# Swap by swap through a minibinder for a pyrophosphokinase

The target was 2-amino-4-hydroxy-6-hydroxymethyldihydropteridine pyrophosphokinase from Erythrobacteraceae.

Target sequence: MTFECSSLPHRYLLALGSNRRLARIGGPRAVLDRAMKYLDLNGLALVSASRIHDTAPIGPSQRRYANAAALVASALKPEGMLERIRRIEKDFNRLRRGQRWRERTLDLDIVLWNGGIFASEDLLIPHPAFRERSFVLTPASEVARDWRDPVTGFTIAQLLARLTKPAPALR

Starting minibinder sequence: QLTEEEERALYREAYYILVDSFVKVKRIRREIERSGGGSEELLQRLREMQDEIRKALKPFMERPYKPHGLSVENQ

This is the structural model for those sequences.
Amino acid sequence: MTFECSSLPHRYLLALGSNRRLARIGGPRAVLDRAMKYLDLNGLALVSASRIHDTAPIGPSQRRYANAAALVASALKPEGMLERIRRIEKDFNRLRRGQRWRERTLDLDIVLWNGGIFASEDLLIPHPAFRERSFVLTPASEVARDWRDPVTGFTIAQLLARLTKPAPALR
Amino acid sequence: QLTEEEERALYREAYYILVDSFVKVKRIRREIERSGGGSEELLQRLREMQDEIRKALKPFMERPYKPHGLSVENQ
């Protein structure tokens, strides 16, 4: 008998982020390392995982961020996937010992789905802001470089290049 | 008449307007609901607006953008 990927017809590109330390795990990078395993243990068959990227603080927050992307296979349709990742976020944040429950340790977002565009009351796919976020596109290009944005038709690699293109030379 | 590329640009612009509106309407509705101070009539109109925007997004879910000159056909 074989495990067949055809029983998992859906593919999702997930964005992972963390800016908090967990006492029993470590800083944001270690949190994301643990989160990748937690996805797999919770039935989201991990197809590929990006490296973990450190990002500079933005705005008044001085905390370092870690960001990554994961390509997962699942039988879950978009709303089921949203429910699952929200549960994973909630469960993972409950592993914080002695920290306030309001502090977010792990953020999971659905960026793309192989079924294309999805819109419901609580979910938009593609994620509405992903095209502007290098901290999403950079790790995403490591696991889904040739995936296309169903709205623009550009690949992840093309979107990243457009976002990070150097300023024109002075004339 | 519009060129194919011009049509696609307008199609994308319409999508972005609908998505931006959806996000904003949802946020406003939720904040009013949390406050407990908004009128029931306003909340109902915002829910109806959100639903109409979601319906307007349906054609985009059925016909994804195809890149000019480099299209990969999805059926």
């Amino acid at each position: 008998m074989t495990f067949e990927c055809s029983s998992l017809p859906h593919r999702y590109l997930l964005a992972l982020g963390s800016n908090r330390r967990l006492a029993r795990i470590g800083g944001p990078r270690a949190v994301l390392d643990r989160a990748m395993k937690y996805l797999d243990l919770n039935g989201l068959a991990l197809v590929s995982a990006s490296r973990i990227h450190d990002t500079a603080p933005i705005g008044p927050s001085q905390r370092r961020y870690a960001n990554a992307a994961a390509l997962v296979a699942s039988a879950l349709k978009p709303e089921g996937m949203l429910e699952r990742i929200r549960r994973i976020e909630k469960d993972f944040n409950r592993l914080r010992r002695g920290q306030r429950w309001r502090e977010r340790t792990l953020d999971l977002d659905i960026v793309l789905w192989n079924g294309g565009i999805f819109a419901s009351e609580d979910l938009l796919i593609p994620h509405p802001a992903f095209r502007e976020r290098s901290f999403v596109l950079t790790p995403a290009s490591e696991v889904a470089r040739d995936w296309r944005d169903p709205v623009t038709g550009f690949t992840i690699a093309q979107l990243l290049a457009r976002l990070t293109k150097p300023a024109p030379a002075l004339r | 008449q519009l060129t194919e590329e011009e049509e696609r640009a307008l199609y994308r612009e319409a999508y972005y307007i609908l998505v931006d509106s959806f996000v904003k309407v949802k946020r406003i509705r939720r904040e009013i609901e949390r406050s407990g101070g908004g009128s029931e009539e306003l909340l109902q109109r915002l829910r109806e607006m959100q639903d109409e925007i979601r319906k307007a997004l349906k054609p985009f879910m059925e016909r994804p953008y195809k890149p000019h000159g480099l299209s990969v056909e999805n059926q």

All structures and outcomes below are computed predictions, and none was measured in an experiment.

## Step 1: Q1M/R54L

The Q1M/R54L variant was predicted to bind the target far better than the starting design. The starting binder could not be placed reliably on the target, so there were no old contacts to compare. In the variant, L54 on the binder's second helix rested against target A119 and S120, while M1, at the start of the chain, made no consistent contact.

Leucine suits such small side chains because it can cover them without burying a charge, as arginine would have to. That made R54L the likelier contributor, although this step did not separate the swaps. Both were carried forward as the baseline.

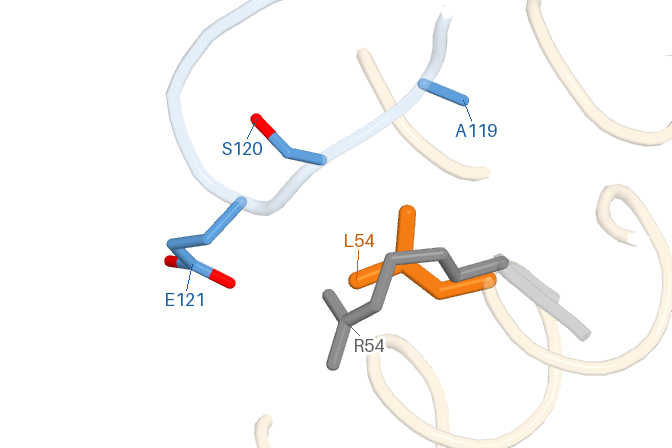
R54L beside target A119, S120 and E121, with the old side chain in gray, the new one in orange and target residues in blue. These views use one predicted model apiece and draw its polar contacts as dashes; the text goes by what most predictions agree on, which may be fewer bonds.

## Step 2: G69F

Following G69F, the modelled complex showed improved binding over the baseline. Neither glycine nor phenylalanine at this position in the binder's C-terminal loop held a steady contact with the target. Elsewhere, binder Y65 gained a contact with target G115, and binder D51 no longer sat near the like charge of target E121.

Replacing a flexible glycine may have restrained the loop in a useful shape, but no direct contact explained the gain. G69F joined the baseline.

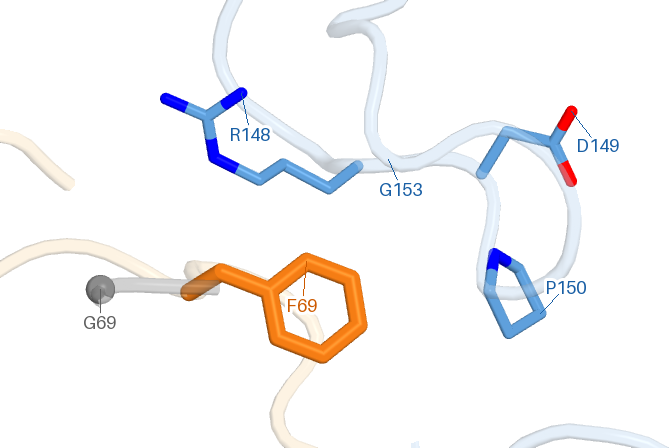
G69F with target R148, D149, P150 and G153.

## Step 3: Y65D/F69L

Under Y65D/F69L, the interface was expected to become weaker. Binder Y65 had lain against target N114, G115, G116 and P150 and hydrogen-bonded to the backbone of target R148. Aspartate kept none of this, and binder L69 only grazed target P150. The binder shifted, and its P67 left target N114 and W147.

Glycines leave their backbone exposed for a flat ring to cover, a job for which a short, charged aspartate is poorly suited. This plausibly contributed, though F69L may have too. Neither swap was kept.

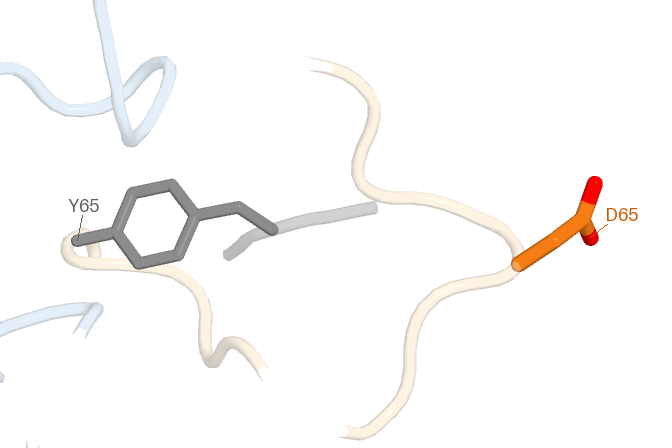
Y65D, with the earlier binder superimposed on the new pose.

## Step 4: Y15V

The Y15V change was predicted to hurt binding greatly. From the binder's first helix, Y15 had spanned target I117 and V151, whereas valine reached only I117. The binder moved, losing the salt bridge from its K26 to target D122, along with the contacts of its L57 with target A119 and its Y65 with target N114.

Valine is hydrophobic, but it was probably too short to bridge these separate target loops. The baseline kept Y15.

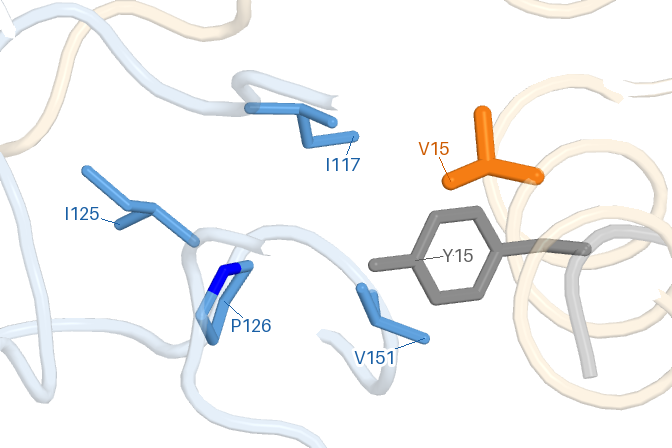
Y15V with target I117, I125, P126 and V151.

## Step 5: Y15M/F60V

In silico, the affinity of Y15M/F60V declined sharply relative to the baseline. Binder Y15 and F60, one on each helix, had both met target I117, with Y15 also touching target V151. The variant had no dependable placement, so its contacts could not be read.

Removing both rings may have dismantled the hydrophobic cover over target I117, but the cost of each swap remained unknown. The pair was dropped.

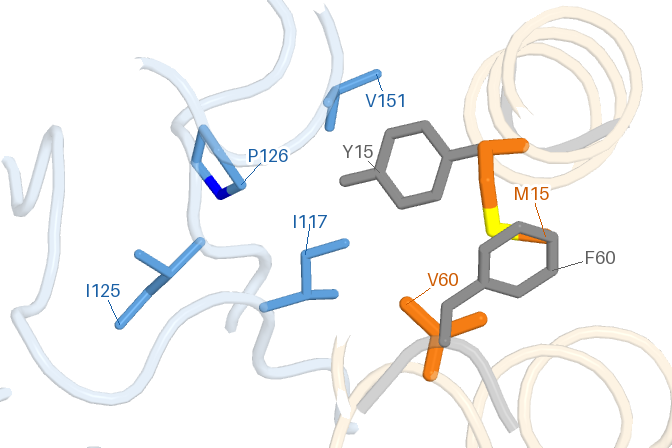
Y15M/F60V overlaid on the earlier design's pose, with target I117, I125, P126 and V151.

## Step 6: V23A

For V23A, the prediction was that binding went down steeply. V23, on the binder's first helix, had sat against target P128. With alanine there, the binder could no longer be positioned with confidence.

A proline ring offers a nonpolar surface, which valine's branches can reach more readily than alanine's lone methyl. Since this swap came alone, it suggested that even this modest contact mattered a great deal. V23 stayed.

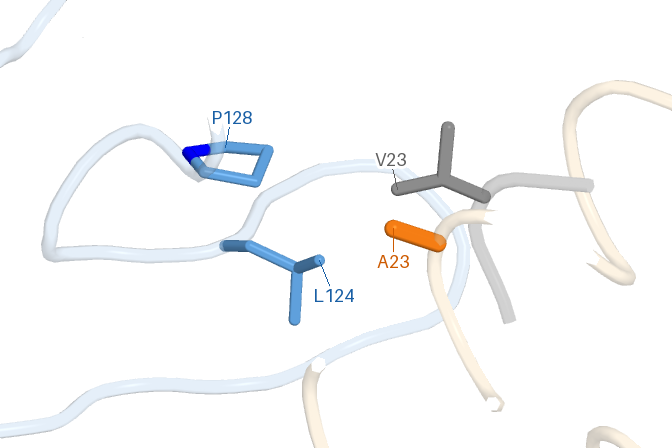
V23A with target L124 and P128.

## Step 7: M61H/L70Y

The M61H/L70Y variant was predicted to bind far worse than the baseline. M61, on the binder's second helix, had stretched along target I117, F118 and A119, and histidine lost A119. Binder loop position 70 made no lasting contact before or after. As the pose changed, binder Y65 left target N114, G115 and G116, and binder D51 approached target E121.

A rigid, polar histidine may follow this nonpolar stretch less well than a flexible methionine, although an indirect effect of L70Y could not be excluded. The baseline was unchanged.

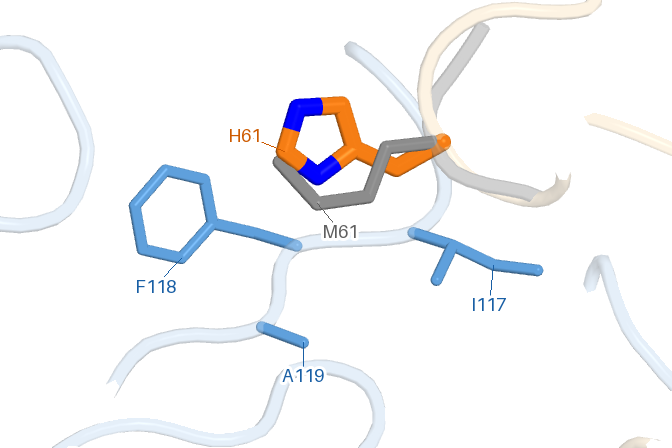
M61H with target I117, F118 and A119.

## Step 8: M61W

Following M61W, the computed complex showed severely impaired binding. Tryptophan still touched target I117, F118 and A119, and binder Q50 even gained a hydrogen bond to target E121. However, the binder settled differently, and its Y65 again came away from target N114, G115 and G116.

Keeping the local contacts was therefore not enough. Together with the histidine variant, this suggested that position 61 needed a slim, adaptable chain that let the rest of the binder sit in place. M61 was retained.

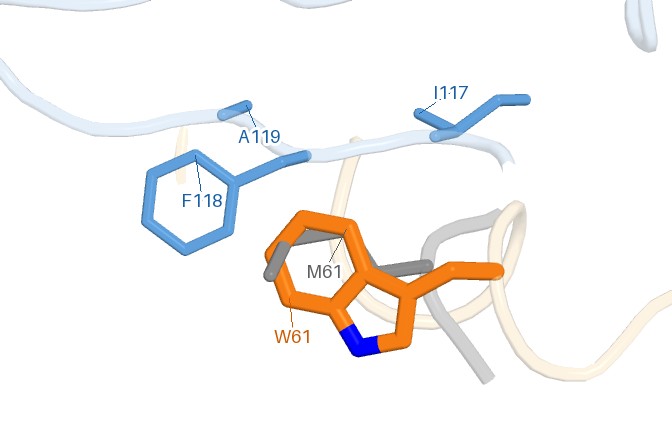
M61W with target I117, F118 and A119.

## Step 9: F60L/Y65A

Under F60L/Y65A, the modelled interface became much weaker. Leucine at binder position 60 did not maintain the phenylalanine's contact with target I117. Alanine at binder position 65 gave up everything the tyrosine had done, including the backbone hydrogen bond. The binder repositioned, and its P67 lost target N114 and W147.

The loop behaved as in step 3, this time without an added charge, which pointed to the missing tyrosine as a shared cause. F60L may have added to the damage, and both swaps were discarded.

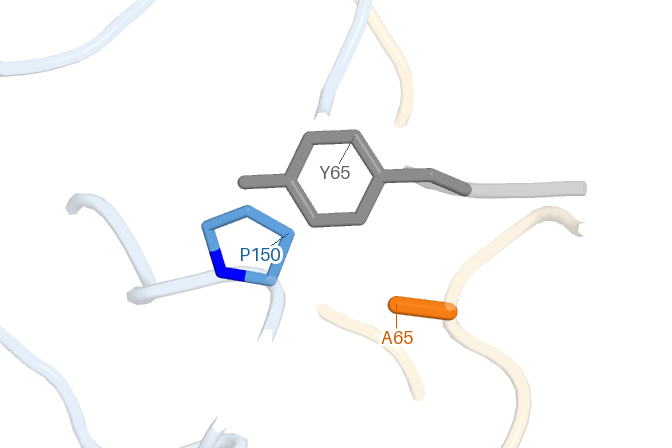
Y65A with target P150, the earlier binder being superimposed on the new pose.

## Step 10: P67Y/H68I

The P67Y/H68I change hurt predicted binding. In the binder's loop, P67 had touched target N114 and W147, and H68 had touched target D146. Y67 found no stable partner, while I68 met target I117 and P150 in an altered pose. Binder Y65 lost target N114, G115 and G116.

Isoleucine found chemically suitable neighbours, but these apparently did not compensate for the lost loop contacts. Proline's rigidity may also have helped to position binder Y65. Neither swap was carried forward.

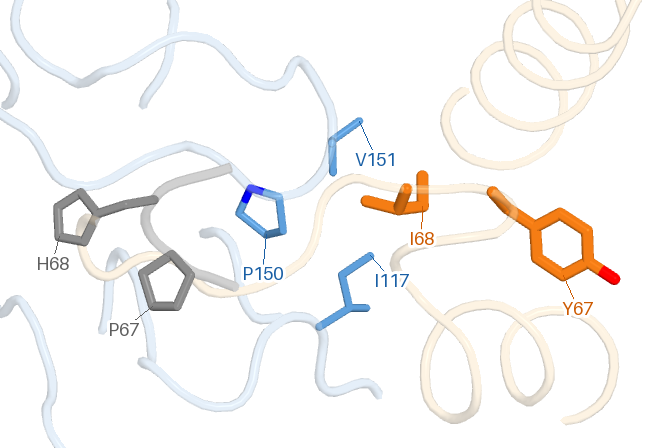
P67Y/H68I with target I117, P150 and V151, the earlier binder being superimposed on the new pose.

## Step 11: L57R

The computed affinity of the L57R variant fell far below the baseline's. L57, on the binder's second helix, had leaned on target A119, and no reliable complex emerged with arginine in its place.

Alanine's methyl group offers nothing to balance a charge, so arginine probably could not enter this spot without losing favorable interactions with water or crowding its neighbours. The baseline kept L57.

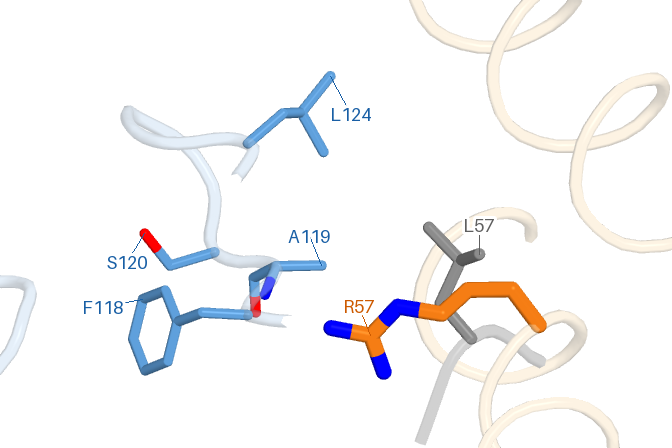
L57R overlaid on the earlier design's pose, with target F118, A119, S120 and L124.

## Step 12: F22D/P67R

For F22D/P67R, predicted binding was down by a wide margin. F22, on the binder's first helix, had covered target E121 and L124, whereas aspartate merely brushed L124. Binder R67 kept neither of the proline's contacts.

In the shifted pose, binder F69 reached target I117, and binder V72 reached target W113 and N114. Meanwhile, binder K26 lost its salt bridge to target D122, binder L54 left target A119, and binder Y65 left target N114. An aspartate seemed ill matched to a leucine flanked by acidic residues, but the loss of proline could also have mattered. Both swaps were set aside.

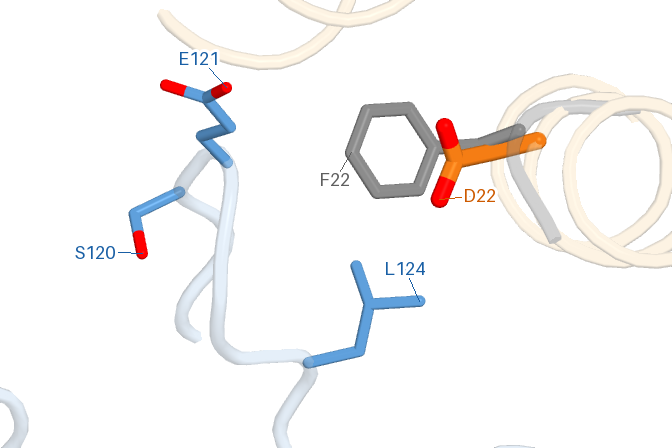
F22D with target S120, E121 and L124.

## Step 13: Y16F/F69K

The Y16F/F69K variant was predicted to bind better than the baseline. On the binder's first helix, Y16 had touched only target V151, while F16 also reached target R131 and T152. Binder K69, unlike the phenylalanine before it, lay against target R148, despite their shared positive charge. Binder D51 again came near target E121.

Losing the hydroxyl may have let the ring settle more closely, and lysine's long carbon chain can make contact while its charge stays in water. Either swap could have produced the gain, and both entered the baseline.

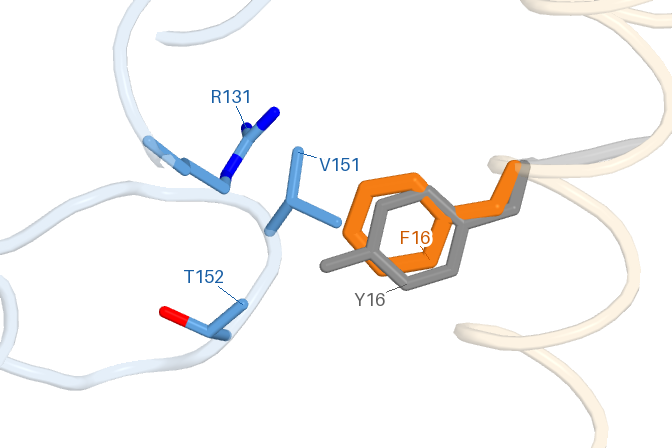
Y16F with target R131, V151 and T152.

## Step 14: Y15F/F16L

Following Y15F/F16L, the modelled complex showed much poorer binding than the new baseline. Binder F15 preserved the contacts with target I117 and V151, but binder L16 kept only V151, losing target R131 and T152. Binder Y65 also parted from target N114, G115 and G116.

Leucine probably covered too little surface. Still, unchanged contacts did not prove Y15F harmless, as M61W had illustrated. The pair was rejected.

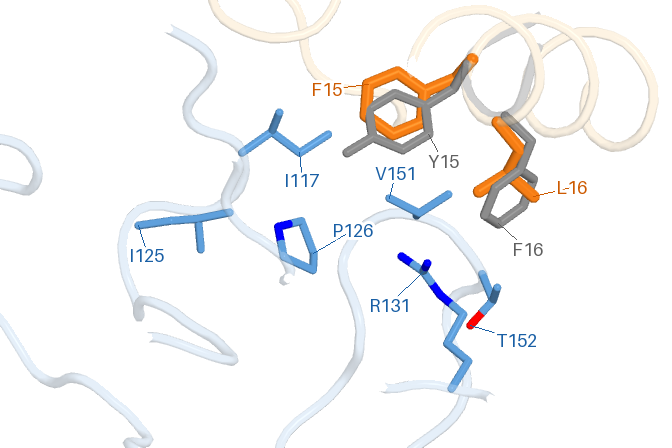
Y15F/F16L with target I117, I125, P126, R131, V151 and T152.

## Step 15: L54R

Under L54R, the interface was expected to become far weaker. Restoring the original arginine kept the contact with target S120 but lost target A119. Binder Y65 slipped from target N114 and G115, and binder D51 moved away from target E121.

This reversal isolated position 54, supporting the inference from step 1 that an uncharged side chain over target A119 was important. L54 stayed.

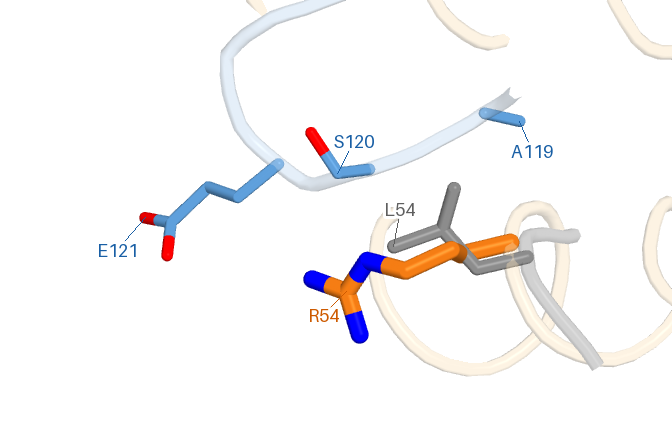
L54R with target A119, S120 and E121.

## What this target wants from a binder

The best design came from step 13. It carried Q1M/Y16F/R54L/G69K relative to the start and was predicted to bind far better, with a confidently modelled interface.

Final sequence: MLTEEEERALYREAYFILVDSFVKVKRIRREIERSGGGSEELLQRLREMQDEILKALKPFMERPYKPHKLSVENQ

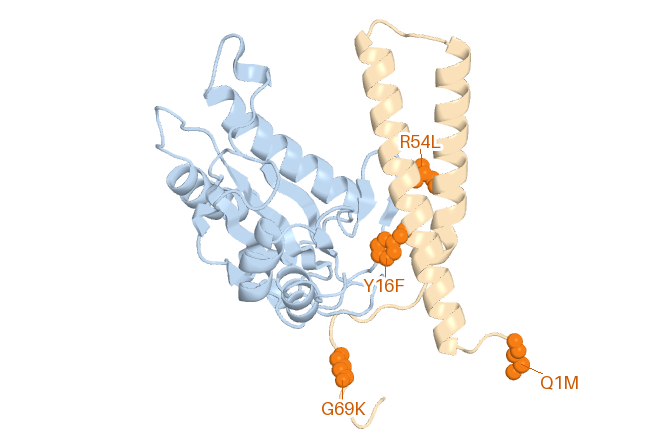
The whole final complex, with the target in pale blue, the binder in pale orange and side chains that differ from the start as orange spheres.

On the binder's second helix, the predictions favored leucines at 54 and 57 over target A119, and a flexible methionine at 61 along target I117 to A119. Binder F60 also seemed worth keeping, though it was only changed in pairs.

On the first helix, they favored tyrosine at 15 to span target I117 and V151, and valine at 23 against target P128. Paired swaps gave less direct support to phenylalanines at 16 and 22. Binder K26 and R29 formed salt bridges with target D122 and E121, respectively, and binder R12 met target V151 and T152, but these residues were never varied.

In the binder's loop, the predictions favored Y65 lying across target N114 to G116 and hydrogen-bonding to target W147 and the R148 backbone, with binder P67 alongside. Every losing variant that could be placed had lost some of Y65's contacts, even when the swap was distant. By contrast, the like-charge approach of binder D51 to target E121 did not track the outcomes. The changes to avoid, as modelled, were putting charges on nonpolar patches, shrinking hydrophobic contact residues, placing a ring at binder position 61, and dislodging binder Y65.